# Recognizing a loop-rich site on a MaoC family dehydratase

A protein surface that mixes charged, polar and oily groups poses a problem of compensation: a partner must cover the nonpolar patches while replacing the hydrogen bonds to water that it breaks. The site considered here, on a MaoC family dehydratase from Nitrospinaceae, is such a mixture, built largely from loops with adjoining strands and helices. The binder is a nanobody. All structures and binding effects described are computational estimates, still in need of experimental testing.

Target sequence: MPKFKEIQIGDSASIERVICLKDIETFSNLTGDKNPLHVDQSFAEKSKFGSRVAHGMLTSSFISTLIGVTLPGEGSIITNISLDFRKPVFIDDSLRTTIEVTKKIDLSKQVHFKIKICNQHSEVVISGIVKAICRE

Starting nanobody: QVQLQESGGGLVQPGGSLRLSCAASGFAISKYAMRWYRQAPGEEREFVAFIYLRGGETNYADSVKGRFTISRDNGKNTLYLQMNSLKPEDTAVYFCVARIGAMEFSWGQGTQVTVSS

Numbering runs sequentially along each chain, without an antibody scheme. Every mutation is in the nanobody, and each mutant is compared with the incumbent, the best design so far.

## Gly101Phe

Gly101Phe is predicted to impair binding. In CDR3, the nanobody's third binding loop, Gly101 only grazes target His121 and Glu123. The mutant cannot be placed reliably, so crowding by the new ring is a possibility only.

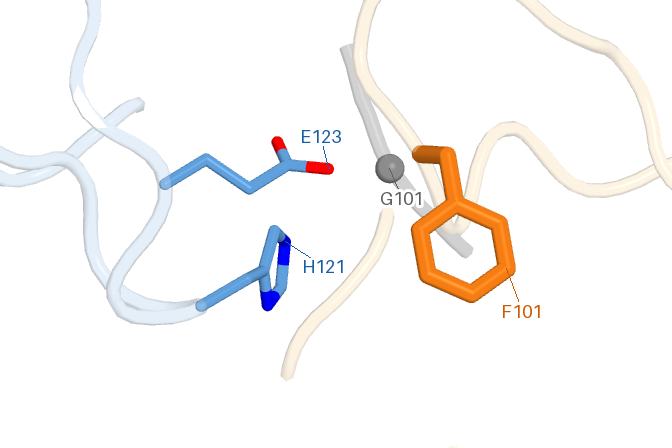
Gly101Phe near target His121 and Glu123, with the old side chain gray, the new one orange and target residues blue, as in all close-ups. The close-ups each come from a single predicted structure, whose polar contacts are dashed; the text goes by what most predictions agree on, which may be fewer bonds.

## Ala102Ser

The Ala102Ser mutant scores below the incumbent. Ala102 of CDR3 rests against target Lys87 and Pro88, and its backbone hydrogen-bonds to target Glu123. Serine's contacts are uncertain, but its hydroxyl may lose water here without finding another partner.

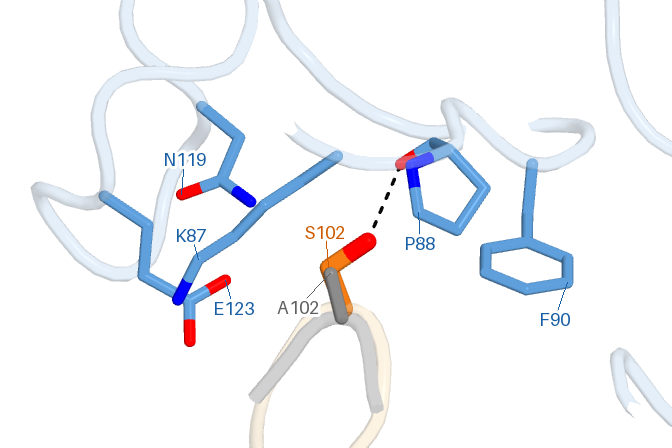
Ala102Ser with target Lys87, Pro88, Phe90 and Glu123.

## Arg99Gly

With Arg99Gly, predicted affinity falls. This CDR3 arginine lies against target Phe90 and forms a salt bridge with target Asp93. Glycine can supply neither packing surface nor charge, a likely cause, although no dependable binding geometry emerges.

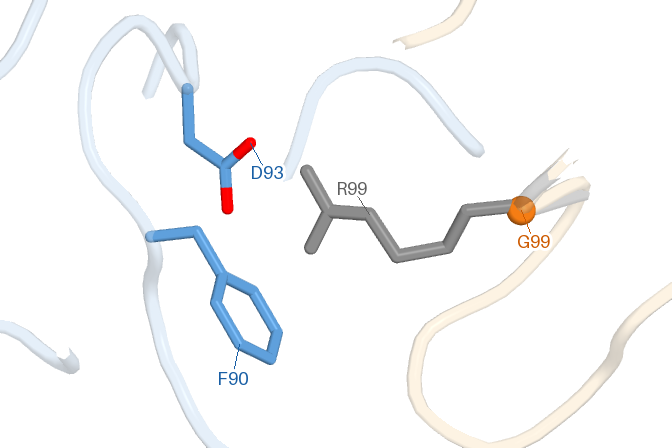
Arg99Gly, overlaid on the earlier pose, with target Phe90 and Asp93.

## Gly101Arg

Gly101Arg is expected to be a weaker binder. Arginine could in principle pair with target Glu123, which the glycine skims, but the mutant's placement is doubtful. An opposite charge nearby does not guarantee a salt bridge.

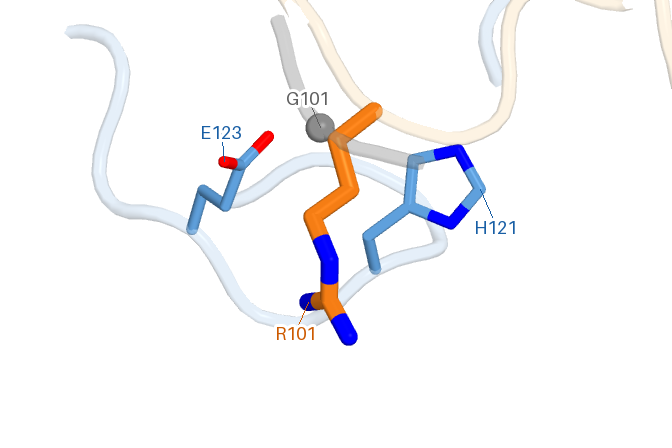
Gly101Arg beside target His121 and Glu123.

## Phe50His

Predicted affinity rises sharply with Phe50His, which becomes the incumbent. Phe50 of CDR2 has no steady target contact, and histidine only brushes target Ser51. The larger change is in the nanobody's Arg35, which now hydrogen-bonds to the backbone of target Phe49 and packs against target Gly50. The smaller, polar ring may act indirectly, letting this arginine settle onto the target loop.

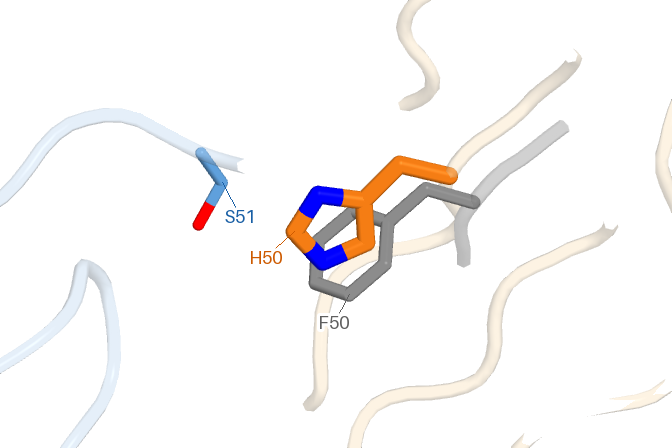
Phe50His next to target Ser51.

## Ile100Val

Ile100Val scores about level with the incumbent and is not retained. Both residues hydrogen-bond through the CDR3 backbone to target His121. Valine keeps isoleucine's branched, nonpolar character, and the missing carbon appears dispensable.

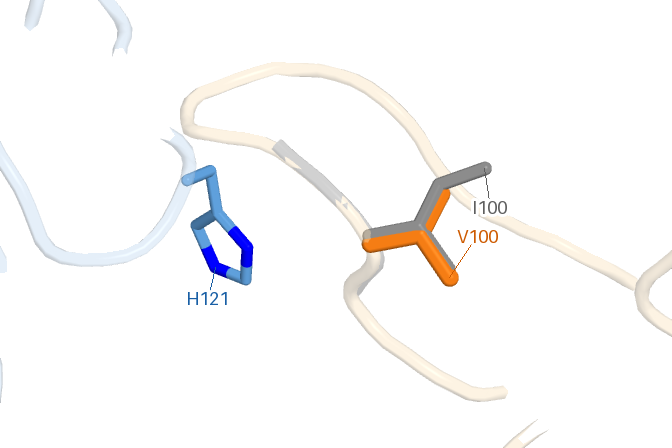
Ile100Val with target His121.

## Gly101Ser

Gly101Ser scores far below the incumbent. Glycine's light contact with target His121 and Glu123 gives way to an unresolved arrangement. Since small, aromatic and charged replacements all fare worse, the loop may need either the space glycine leaves or its unusual backbone angles.

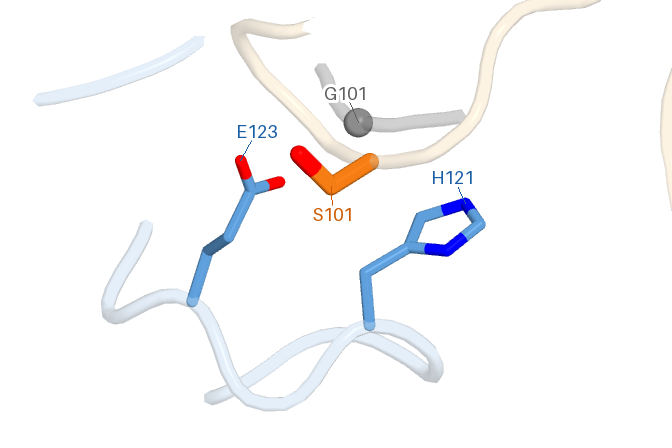
Gly101Ser, overlaid on the earlier pose, with target His121 and Glu123.

## Arg99Trp

The Arg99Trp mutant is expected to be a much weaker binder. Tryptophan might cover target Phe90 as arginine does, but it cannot form the salt bridge to target Asp93. With the mutant's position unsettled, the lost charge is a plausible explanation.

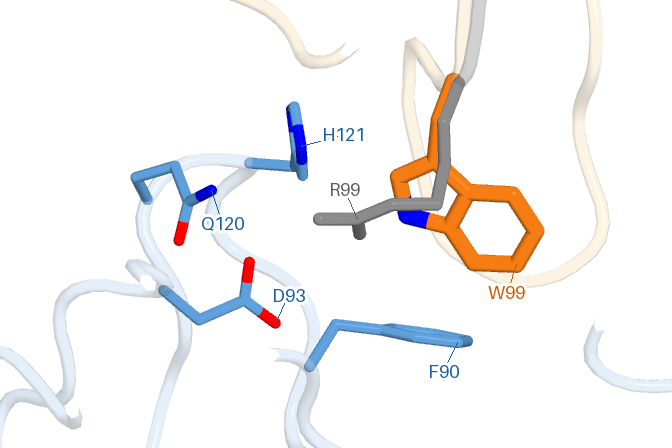
Arg99Trp, overlaid on the earlier pose, with target Phe90, Asp93, Gln120 and His121.

## Met103Phe

Met103Phe is predicted to impair binding severely. Met103 of CDR3 nestles against target Phe49 and Pro88, whereas phenylalanine yields no trustworthy model of the complex. Both are hydrophobic, so shape may matter: a flexible chain can follow contours that a rigid ring cannot.

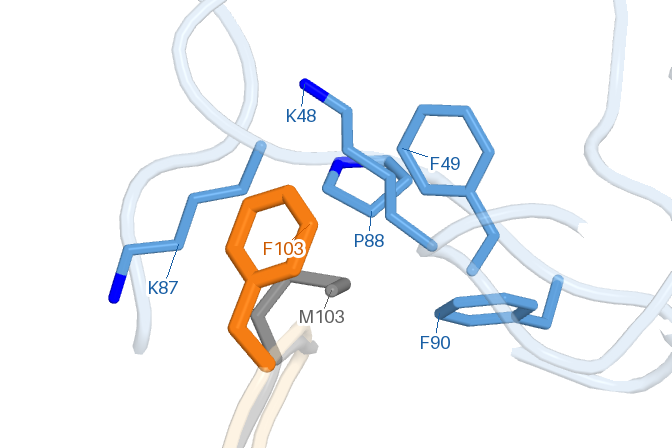
Met103Phe with target Phe49, Pro88 and neighboring residues.

## Ile100Phe

Predicted affinity falls with Ile100Phe. The backbone hydrogen bond to target His121 survives, so the target contacts do not explain the decline. The larger ring may fit less comfortably within the nanobody's own loop.

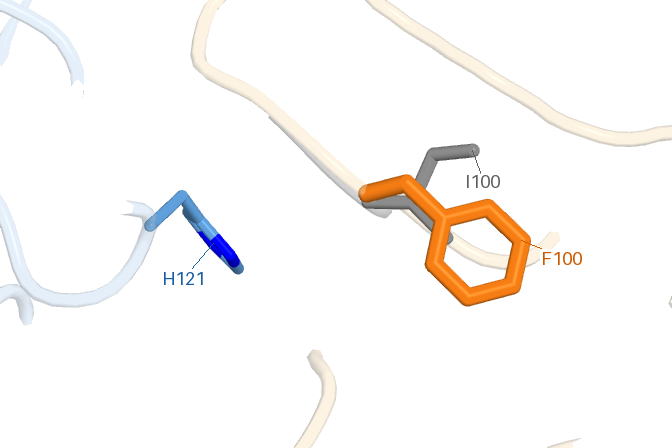
Ile100Phe beside target His121.

## Ile100Ala

For Ile100Ala, the fall in predicted affinity is steep. Alanine has the backbone atoms that isoleucine uses to bond to target His121, yet the complex becomes uncertain. Some side-chain bulk may be needed to hold that backbone in place.

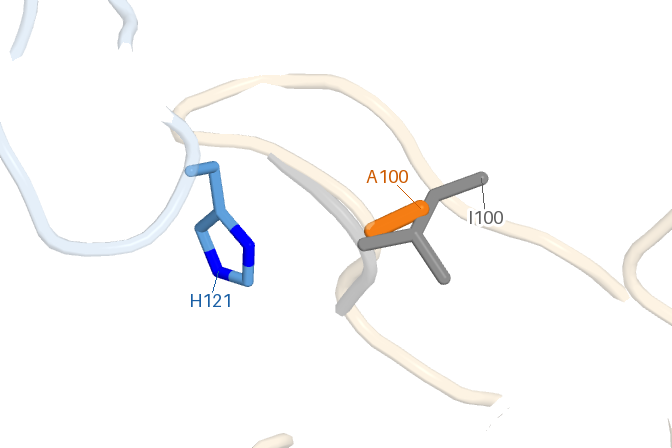
Ile100Ala near target His121.

## Glu57Val

Glu57Val leaves predicted affinity essentially unchanged, and glutamate stays. In CDR2, a glancing contact with target Leu21 becomes closer nonpolar packing. That gain may be too small to matter, or may be offset by the loss of the charge.

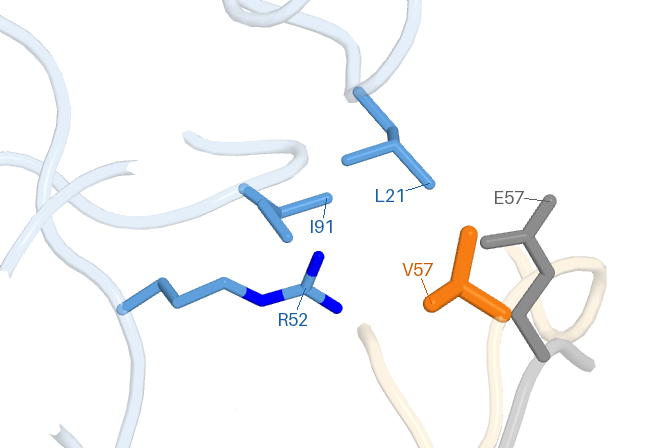
Glu57Val with target Leu21, Arg52 and Ile91.

## Ile100Asn

Ile100Asn is expected to be a far weaker binder. Isoleucine's backbone bond to target His121 cannot be confirmed in this poorly defined complex. Asparagine is near valine in size but polar, so the series suggests that this position needs hydrophobicity as well as moderate bulk.

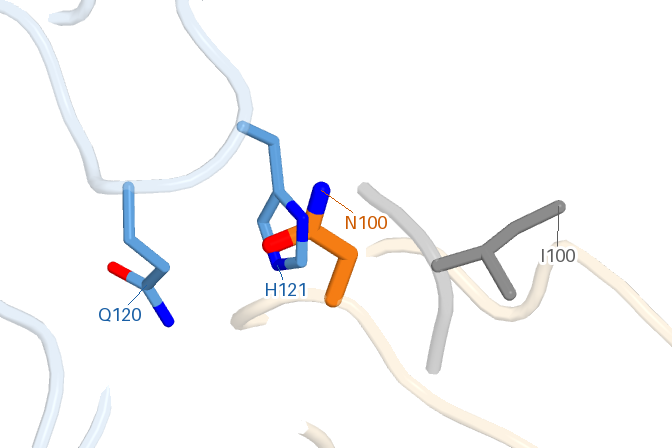
Ile100Asn, overlaid on the earlier pose, with target Gln120 and His121.

## Tyr52Leu

Tyr52Leu is predicted to improve binding and is carried forward with His50. The CDR2 tyrosine packs against target Ile91 and hydrogen-bonds to target Arg52; leucine keeps only the packing. A lost bond cannot itself account for the gain. Perhaps the compact aliphatic group fits the isoleucine better, while the hydrogen bond adds little over those available from water.

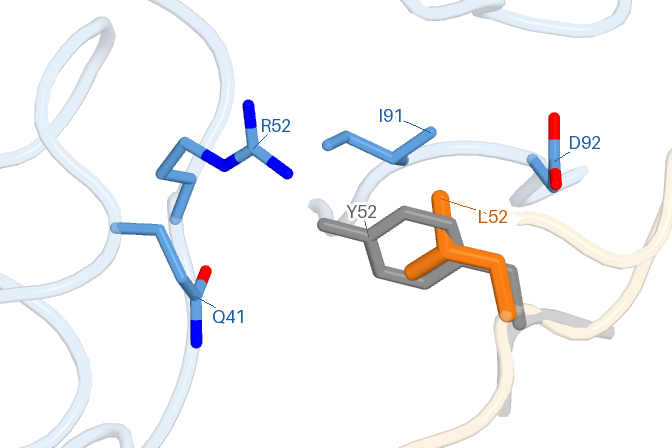
Tyr52Leu with target Gln41, Arg52, Ile91 and Asp92.

## Ala33Glu

The Ala33Glu mutant scores far above the incumbent and replaces it. Ala33 of CDR1 makes no lasting target contact, whereas glutamate reaches far enough to hydrogen-bond to target Ser51. The nanobody's Asn59 meanwhile loses a hydrogen bond to target Arg52. The exchange appears favorable, perhaps because a carboxylate is a strong acceptor for a serine hydroxyl.

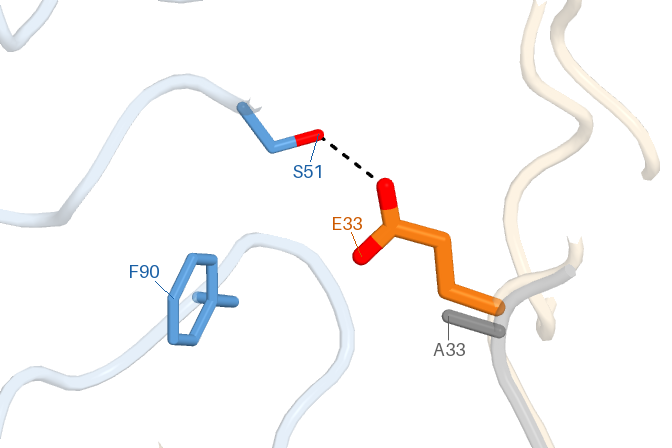
Ala33Glu with target Ser51 and Phe90.

## Tyr32Leu

Tyr32Leu makes little difference to predicted affinity and is set aside. The CDR1 tyrosine lies against target His121, which leucine scarcely reaches, and the nanobody's His50 loses a hydrogen bond it has by now formed with target Ser51. Neither interaction seems decisive in this setting.

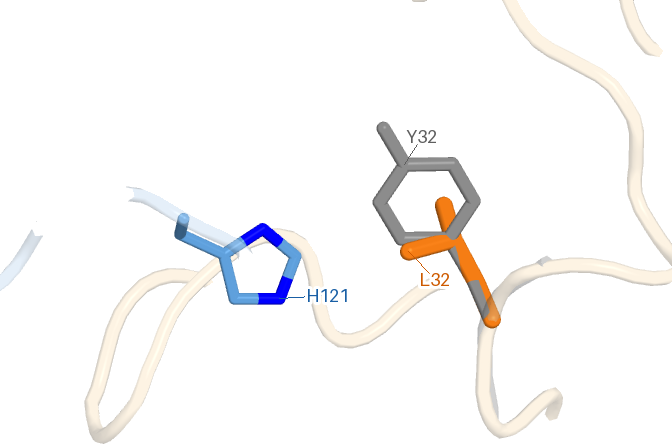
Tyr32Leu beside target His121.

## Ile100Val with Glu33 and Leu52 present

In this background, Ile100Val scores on a par with the incumbent, so isoleucine remains. The backbone hydrogen bond to target His121 again persists, supporting the view that either branched side chain can hold the loop.

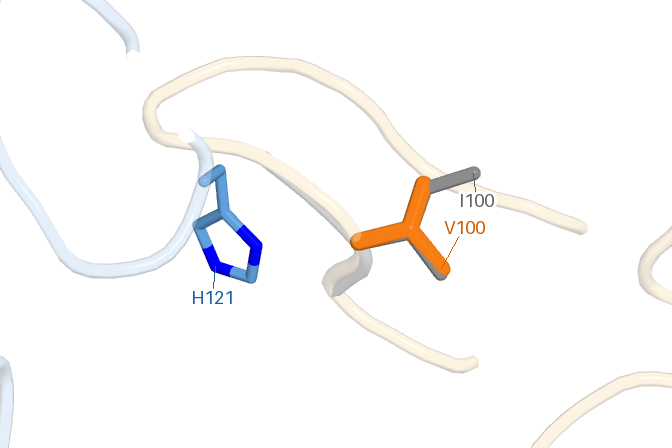
Ile100Val with target His121.

## Arg99Ile

Predicted affinity falls sharply with Arg99Ile. Isoleucine offers nonpolar surface for target Phe90 but no charge for target Asp93, and its actual contacts remain in doubt. Like glycine and tryptophan, it lacks arginine's combination of reach and positive charge.

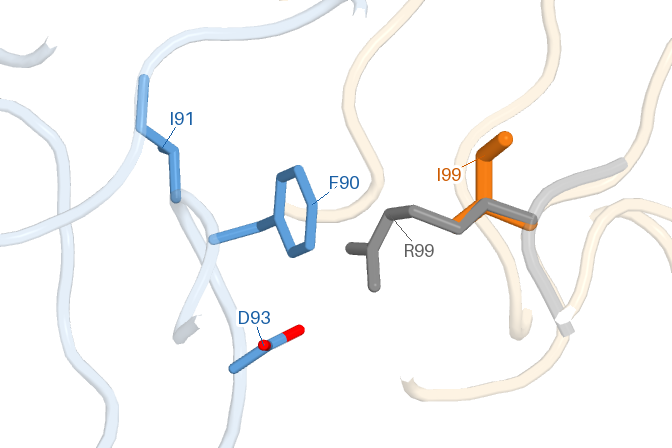
Arg99Ile, overlaid on the earlier pose, with target Phe90, Ile91 and Asp93.

## The resulting complex

The best design is Ala33Glu/Phe50His/Tyr52Leu. It is expected to be a much stronger binder than the starting nanobody, and its interface is modelled with confidence.

Final nanobody: QVQLQESGGGLVQPGGSLRLSCAASGFAISKYEMRWYRQAPGEEREFVAHILLRGGETNYADSVKGRFTISRDNGKNTLYLQMNSLKPEDTAVYFCVARIGAMEFSWGQGTQVTVSS

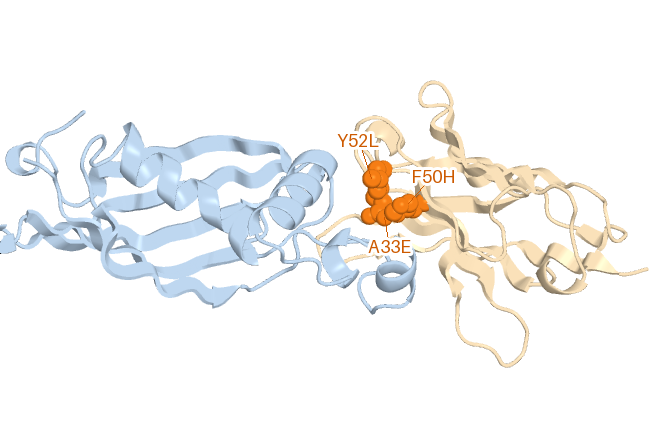
The whole final complex, with the target pale blue, the nanobody pale orange and the side chains that differ from the start as orange spheres.

## What this target asks of a binder

The predictions favor polar partners for the target loop from Phe49 to Arg52. The nanobody's Glu33 and His50 hydrogen-bond to target Ser51, Arg35 bonds to the backbone of target Phe49, and Glu57 forms a salt bridge with target Arg52, though valine at 57 does about as well when tried. Against target Ile91, leucine at nanobody position 52 is preferred to tyrosine. The nanobody's Leu53 and Arg54 engage target Asp92, but their importance is untested.

In CDR3, the predictions favor the original chemistry: arginine at 99 for target Phe90 and Asp93, isoleucine or valine at 100, glycine at 101, alanine at 102 against target Lys87 and Pro88, and flexible methionine at 103 against target Phe49 and Pro88. They argue against removing the charge at 99, using a tiny, polar or aromatic residue at 100, adding a side chain at 101, introducing a hydroxyl at 102, or placing a rigid ring at 103.